Researcher: How does a binder grip a helical surface where greasy side chains lie among positively charged arginines? That is the problem at this site on deoxyxylulose-5-phosphate synthase, and the candidate is an 82-residue minibinder.

The target sequence is: MSHGKTSYVCLPCRASYKQPYDRDRPHRTCPRCAEPLIHVGSAFAAPPRRDIAAWRALSVLLHAGVRFHSSCCGGPGYRPRTLREVRERMAYARRTGEPFARALVRYDVP

The starting binder is: FERYERLLREYMDEALAHALADESSNAEKLAVALLEVAHDEVVEEVERELGGEEAERMKRRVRRVFERLKREYMREFRRRRQ

A model of the two together, with the target as the first chain:
Amino acid sequence: MSHGKTSYVCLPCRASYKQPYDRDRPHRTCPRCAEPLIHVGSAFAAPPRRDIAAWRALSVLLHAGVRFHSSCCGGPGYRPRTLREVRERMAYARRTGEPFARALVRYDVP
Amino acid sequence: FERYERLLREYMDEALAHALADESSNAEKLAVALLEVAHDEVVEEVERELGGEEAERMKRRVRRVFERLKREYMREFRRRRQ
Repeated sequence: MSHGKTSYVCLPCRASYKQPYDRDRPHRTCPRCAEPLIHVGSAFAAPPRRDIAAWRALSVLLHAGVRFHSSCCGGPGYRPRTLREVRERMAYARRTGEPFARALVRYDVP
Repeated sequence: FERYERLLREYMDEALAHALADESSNAEKLAVALLEVAHDEVVEEVERELGGEEAERMKRRVRRVFERLKREYMREFRRRRQ
């Protein structure tokens, strides 16, 4: 069954929009700046617009290809919420050779 | 100030290395985002170690240097990606 709305994000405006998913209309534009929206997923909770650091962390995730889709068995799993978490995973990827996108979503980075 | 510029270069070097290792079509946007994270890390250090007007002056100086370095790093990024 379709579960209704999913989230789209405008990084320049630090805005999120919940809209019905439509496979026939994949392109969405920001109503404020007309830039393409990024489809982030239905399990997404937008940071406060004034929280620049959180939006920066989100930008890294989205540009690395990380998304927030729900699965039939649960949510997307761990996602960093802060720049510190992102930075720790960057260090982990460097020292282990693990691909950055995989390191970004690791719950534990020893 | 010399310490903060050295730290900025160190963090930006790390950012460039991560971006170069990424093979996705969004690698350039990722590179810019990672360089901005490096700048934010140095700003956090400035705020931790300095206060008041001294911190504000240093942050402006760090940002100015960062903007110059960002252009250099993005040129290097593009050169290495071809």

Modeller: Every structure and binding outcome here is predicted rather than measured. At the start, the binder's first helix lies against target M90 and R94. Its second covers V60, L83 and F100 and forms salt bridges with R56 and R87. Each design is compared with the incumbent, the best so far. The binder residues we discuss are all numbered below 50, and the target's above.

Researcher: What are E14Q and L34F likely to do to binding?

Modeller: Likely diminish it. Binder E14 rests on target R94, and L34 sits among V60, M90 and F100, but the variant has no reliable placement. Phenylalanine may be too bulky for that hydrophobic pocket, though its effect cannot be separated from the lost charge at 14.

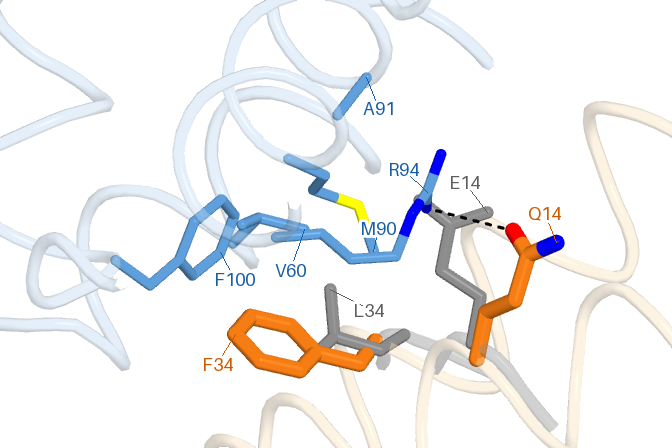
E14Q and L34F near target V60, M90, R94 and F100, with old side chains gray, new ones orange and target residues blue. In every panel, a dashed line is a polar contact in that particular model; the text follows the consensus of the predictions, so the two can differ.

Researcher: Could V37Y with E41W boost binding?

Modeller: No, it likely stays about level. V37 only grazes the target, whereas Y37 reaches R56, V60, L83 and V86 and hydrogen-bonds to the A57 backbone. W41 covers L83, R87 and M90 but gives up the salt bridge to R87. The cost of fitting two large rings may offset the added contact.

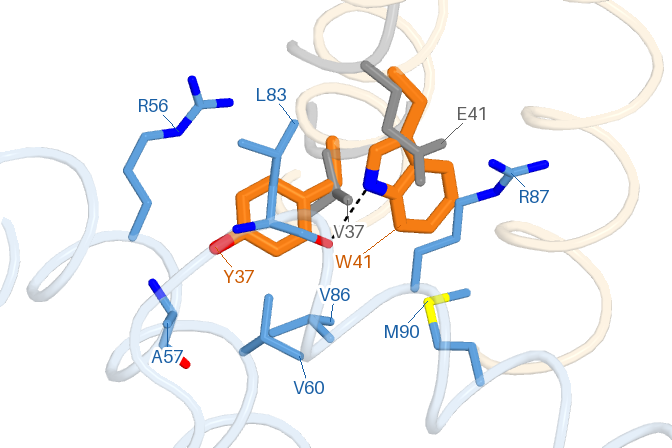
V37Y and E41W with target R56, V60, L83, R87 and M90.

Researcher: What happens to affinity when D13T and A17L are introduced?

Modeller: Predicted affinity holds roughly steady. Neither of these first-helix positions makes lasting contact with the target before or after, which probably explains the indifference.

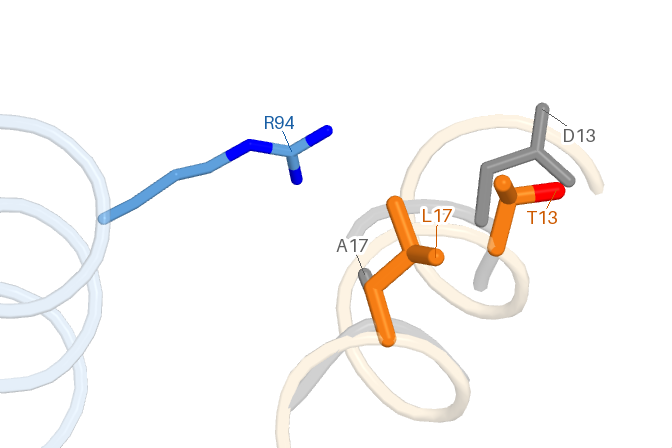
D13T and A17L with target R94.

Researcher: What consequence do K29Q and A33Y have?

Modeller: Binding is predicted to weaken. In the incumbent, K29 leans on target H63 and the small A33 on V60. The variant does not dock convincingly. A tyrosine may not fit where the helix passes so close to V60, but K29Q could contribute.

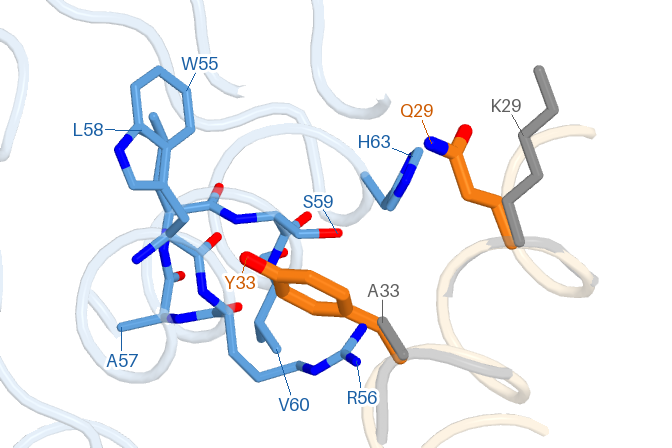
K29Q and A33Y laid onto the earlier design's pose, near target R56, S59, V60 and H63.

Researcher: Which direction does binding move with N26Y and L30M?

Modeller: Downward, in the prediction. Loop residue N26 brushes target H63, while L30 sits against H63 and A64. With both replaced, the binding geometry is uncertain. This patch may prefer branched leucine to flexible methionine, or lack room for the ring.

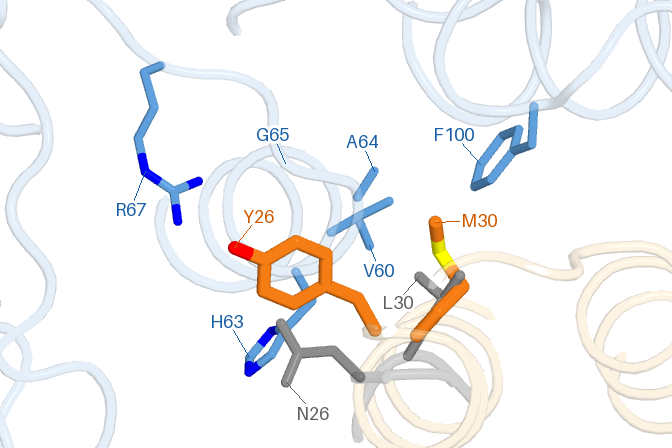
N26Y and L30M with target V60, H63, A64 and F100.

Researcher: What are E14F and A15Y likely to do?

Modeller: Likely very little. F14 keeps glutamate's contact with target R94 and adds M90. Y15 also reaches M90, where alanine has no steady contact. The contacts do not explain why this brings no gain, and the starting binder remains the incumbent.

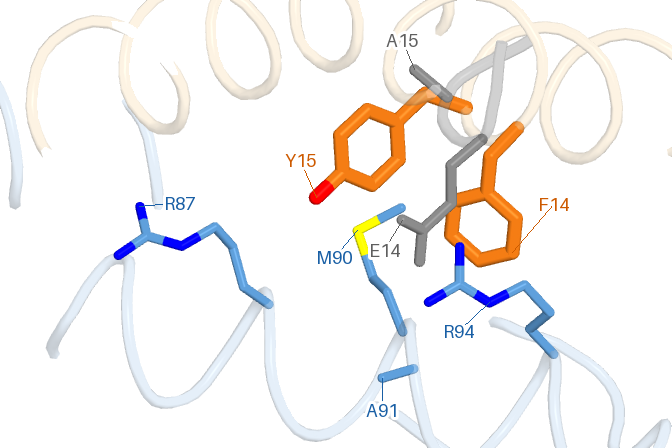
E14F and A15Y with target R87, M90 and R94.

Researcher: Could E41F with E44Q boost affinity?

Modeller: Yes, it likely boosts it greatly, making this the incumbent. Both glutamates surrender salt bridges to target R87. F41 instead spreads over L83, R87 and M90, while Q44 only skims the surface. Binder Y11, E14 and V37 also gain contacts with R87, M90 and V60, respectively.

Exposed salt bridges compete with water, so covering nonpolar surface with a ring plausibly pays more. Tryptophan reaches the same residues without a gain alongside V37Y, so ring size or the accompanying mutation may matter.

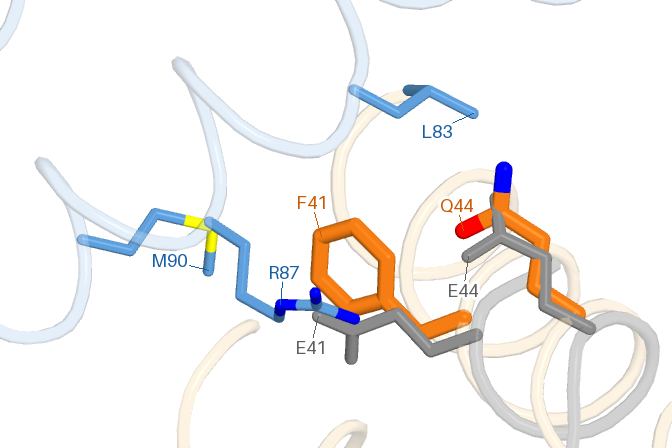
E41F and E44Q with target L83, R87 and M90.

Researcher: What happens to affinity with H18V and F41Y?

Modeller: Predicted affinity rises, and both mutations carry forward. V18 loses histidine's hydrogen bond to the target's M90 backbone but nestles against M90, R94 and F100. Y41 trades contact with M90 for hydrogen bonds to the L83 and R87 backbone. Binder E14 gains a salt bridge to R87, while V37 leaves V60. Compact valine may suit its greasy surroundings, but neither mutation is isolated.

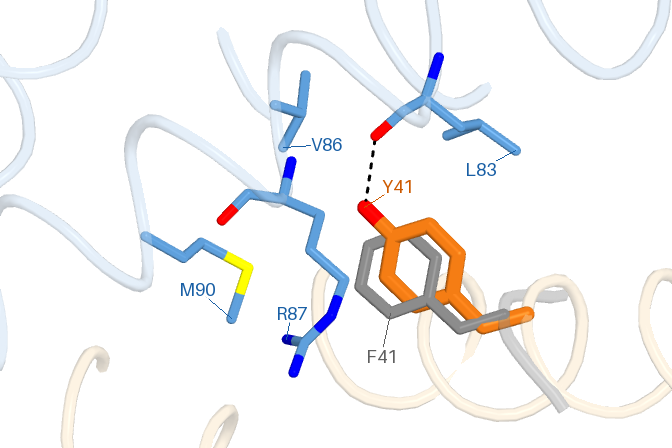
F41Y with target L83, V86, R87 and M90.

Researcher: What consequence do E14I and Y41F have?

Modeller: Modelled binding becomes stronger, so this design takes over as incumbent. I14 lacks the salt bridge to target R87 but still lies on M90 and R94, where a hydrocarbon plausibly suits methionine and arginine's carbon chain. F41 gives up tyrosine's hydrogen bonds and recovers M90, suggesting those bonds are dispensable. Binder E36 gains a backbone hydrogen bond with R56, while V18 loses its packing against R94, and D40 against R56.

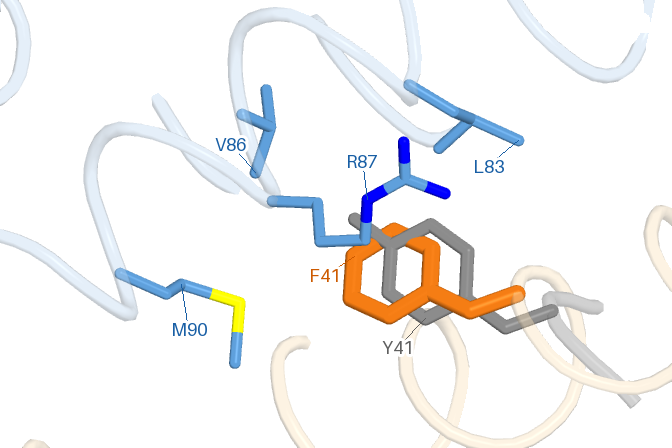
Y41F with target L83, V86, R87 and M90.

Researcher: Which way does binding move with L34Y and F41I?

Modeller: Sharply downward, as predicted. L34 occupies the target's V60, M90 and F100 pocket, and F41 covers L83, R87 and M90. No dependable complex emerges after the swap. Tyrosine may force bulk and a hydroxyl into a greasy space, while isoleucine lacks the ring's broad face.

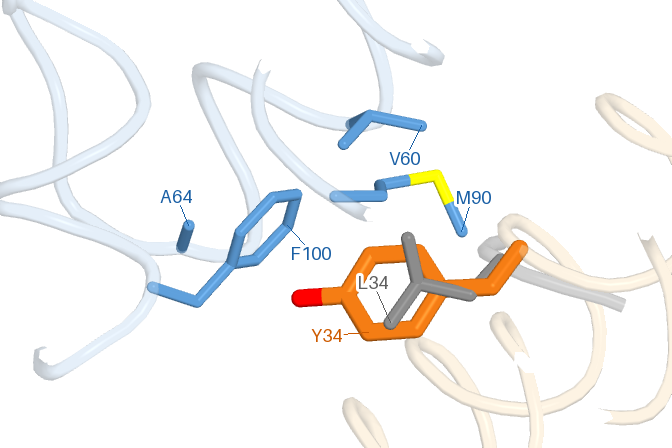
L34Y with target V60, A64, M90 and F100.

Researcher: What are E36K and R48H likely to do to binding?

Modeller: Likely diminish it severely. E36 holds target R56 through a salt bridge and a backbone hydrogen bond, whereas K36 hardly meets it. Binder F41 also loses M90. Position 48 has no steady contact in either form, so putting a positive charge beside R56 is the likelier cause.

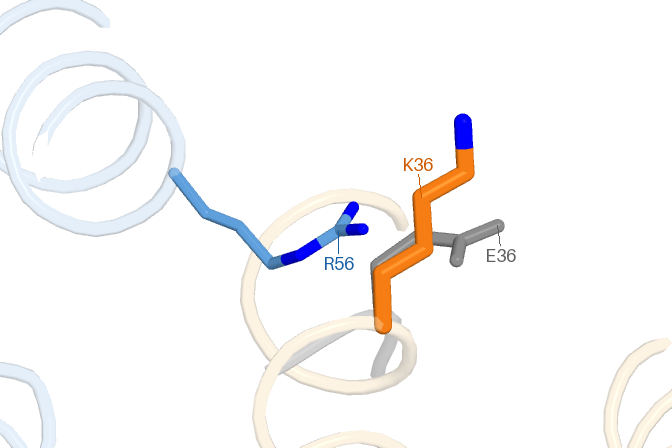
E36K with target R56.

Researcher: Could A17L with F41A boost binding?

Modeller: No, it likely reduces binding greatly. Position 17 touches target R94 either way, but A41 keeps only R87, letting go of L83 and M90. Binder E36 also loses its backbone hydrogen bond. Since A17L is tolerated in an earlier design, the missing ring is the stronger suspect.

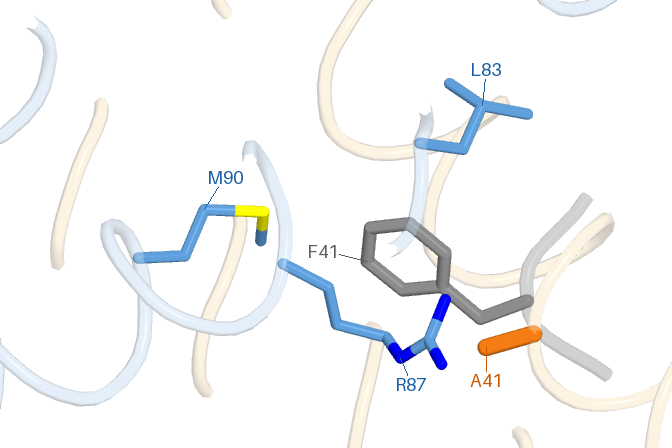
F41A with target L83, R87 and M90.

Researcher: What happens to affinity when V18W and E36Y go in?

Modeller: Computed affinity falls steeply. V18 meets target F100 and E36 pairs with R56, but the variant cannot be placed with confidence. Tryptophan may overfill the space at 18, and tyrosine cannot supply the negative charge at 36. Either could account for the drop.

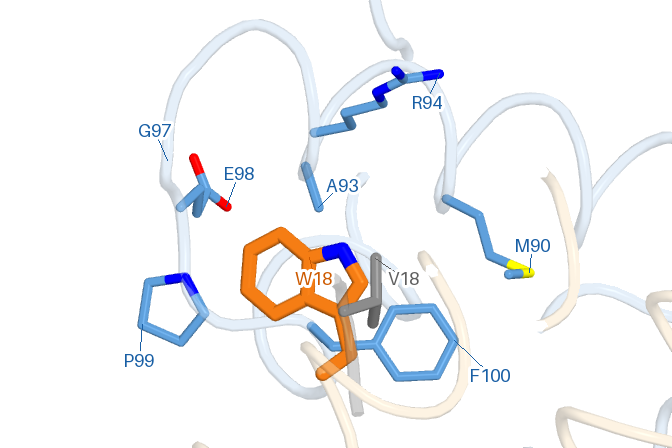
V18W with target M90, A93, R94 and F100.

Researcher: What consequence do A15F and V37I have?

Modeller: Binding is expected to become much weaker. A15 just reaches target M90, and V37 fits against R56, V60 and L83. The variant's own contacts are too uncertain to read. Crowding is possible, but both positions accept tyrosine in earlier designs, so size alone does not explain it.

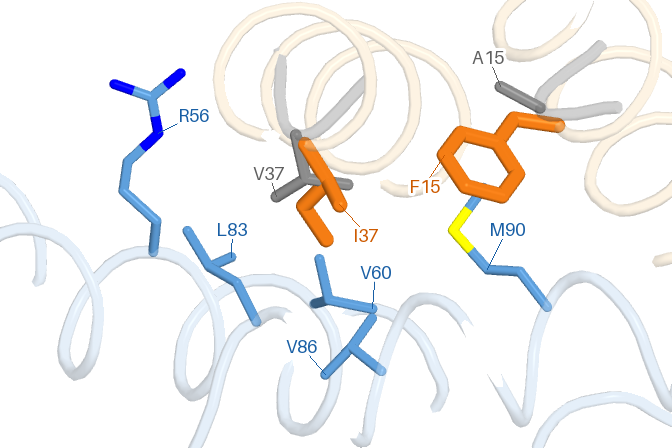
A15F and V37I laid onto the earlier design's pose, near target R56, V60, L83 and M90.

Researcher: Which direction does binding take with I14E and R48E?

Modeller: Far downward, by prediction. E14 still lies on target M90 and R94 and even hydrogen-bonds to the A91 backbone, while position 48 stays out of contact. However, binder F41 loses M90 and E36 loses its backbone hydrogen bond. Pulling a carboxylate out of water at 14 may be costly, though R48E could act indirectly.

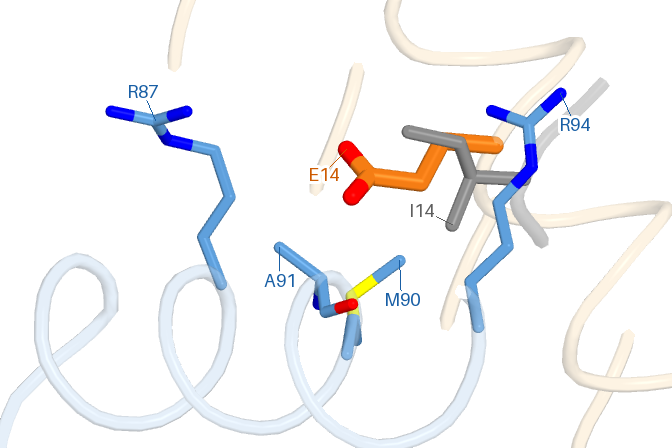
I14E with target R87, M90, A91 and R94.

Researcher: What are Y11Q and K29H likely to do to affinity?

Modeller: Likely lower it. Q11 replaces tyrosine's packing against target R87 with a hydrogen bond, and H29 keeps lysine's contact with H63. Binder V18 and V37 gain contacts, but F41 slips off L83 and M90, and E36 loses its backbone hydrogen bond. Y11 may help seat the binder, although K29H is not ruled out.

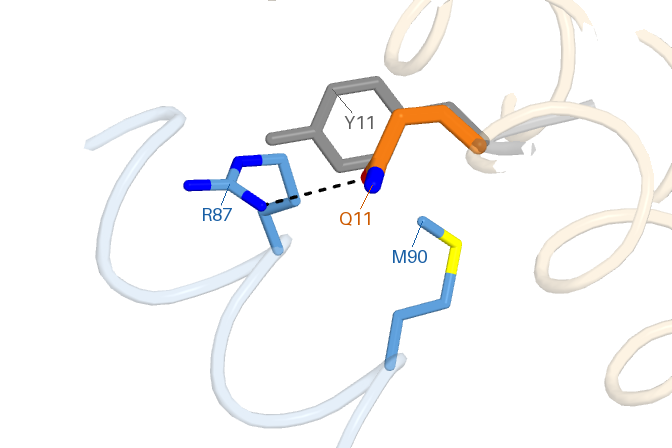
Y11Q with target R87 and M90.

Researcher: Could I14T with L34F strengthen binding?

Modeller: No, it likely weakens it drastically. I14 and L34 both meet target M90, and changing them leaves no trustworthy docking arrangement. Threonine offers less nonpolar surface, and phenylalanine may crowd V60 and F100. Each design with a ring at 34 fares worse, though always with a second mutation.

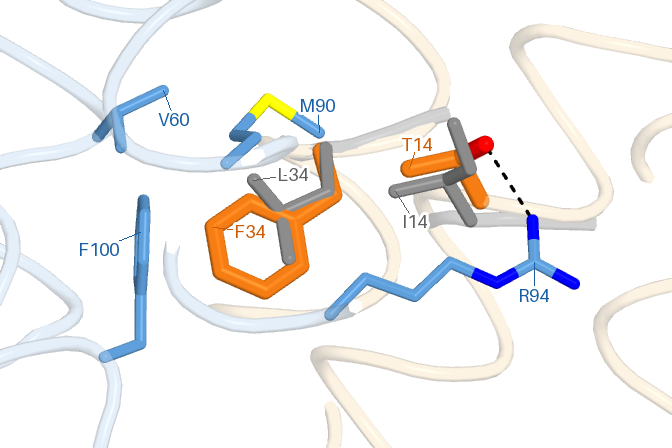
I14T and L34F with target V60, M90, R94 and F100.

Researcher: What happens to affinity with Y11R and I14E?

Modeller: Predicted affinity falls. R11 still touches target R87, as tyrosine does, but brings like charges together. E14 only grazes R87, M90 and R94, lacking isoleucine's close fit, and binder D40 and F41 lose L83. Repulsion and poorer packing may both contribute.

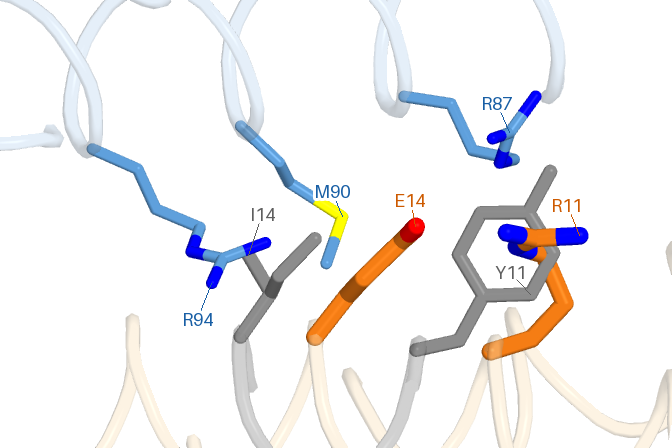
Y11R and I14E with target R87, M90 and R94.

Researcher: What consequence do Y11W and A15L have?

Modeller: Modelled binding becomes far weaker. Y11 rests on target R87 and A15 brushes M90, while the variant finds no clear place on the target. Enlarging both, a helical turn apart, might push the first helix away, but there are no reliable contacts to confirm that.

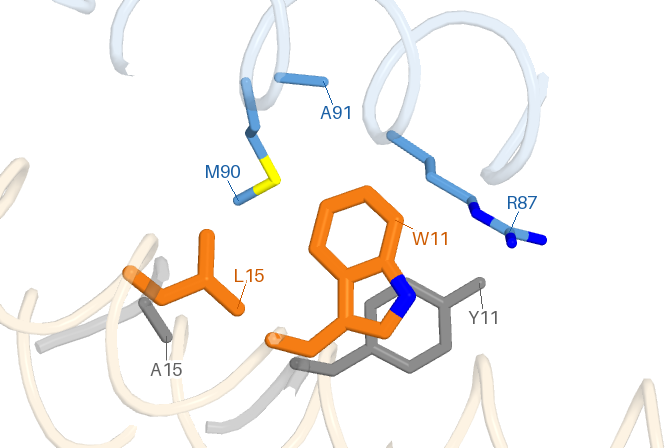
Y11W and A15L with target R87, M90 and A91.

Researcher: Which design is best overall?

Modeller: The one carrying E14I, H18V, E41F and E44Q, which is predicted to bind far better than the start, with a confidently modelled interface.

Its sequence is: FERYERLLREYMDIALAVALADESSNAEKLAVALLEVAHDFVVQEVERELGGEEAERMKRRVRRVFERLKREYMREFRRRRQ

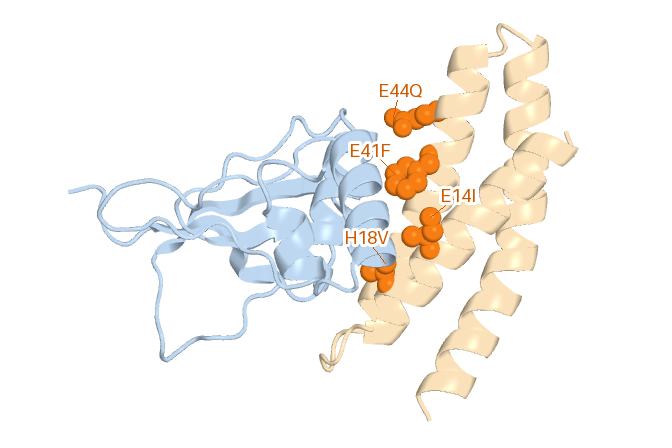
The whole final complex, with the target pale blue, the binder pale orange and side chains that differ from the start as orange spheres.

Researcher: What does this target want from a binder?

Modeller: The predictions favor well-fitted nonpolar side chains, despite the arginines. On the second helix, that means phenylalanine at 41 over target L83, R87 and M90, and leucine at 34 among V60, M90 and F100, supported by binder L30, A33 and V37. On the first, they favor isoleucine at 14 against M90 and R94, compact valine at 18 beside F100, and tyrosine at 11 on R87.

Charge appears to matter selectively: an acid at 36 is favored opposite R56, while the salt bridges to R87 can be traded away. Because the mutations come in pairs, these individual preferences remain inferences. The predictions argue against positive charge at 11 or 36, polar replacements at 14, removing the ring at 41, and large aromatic side chains at 18, 33 or 34.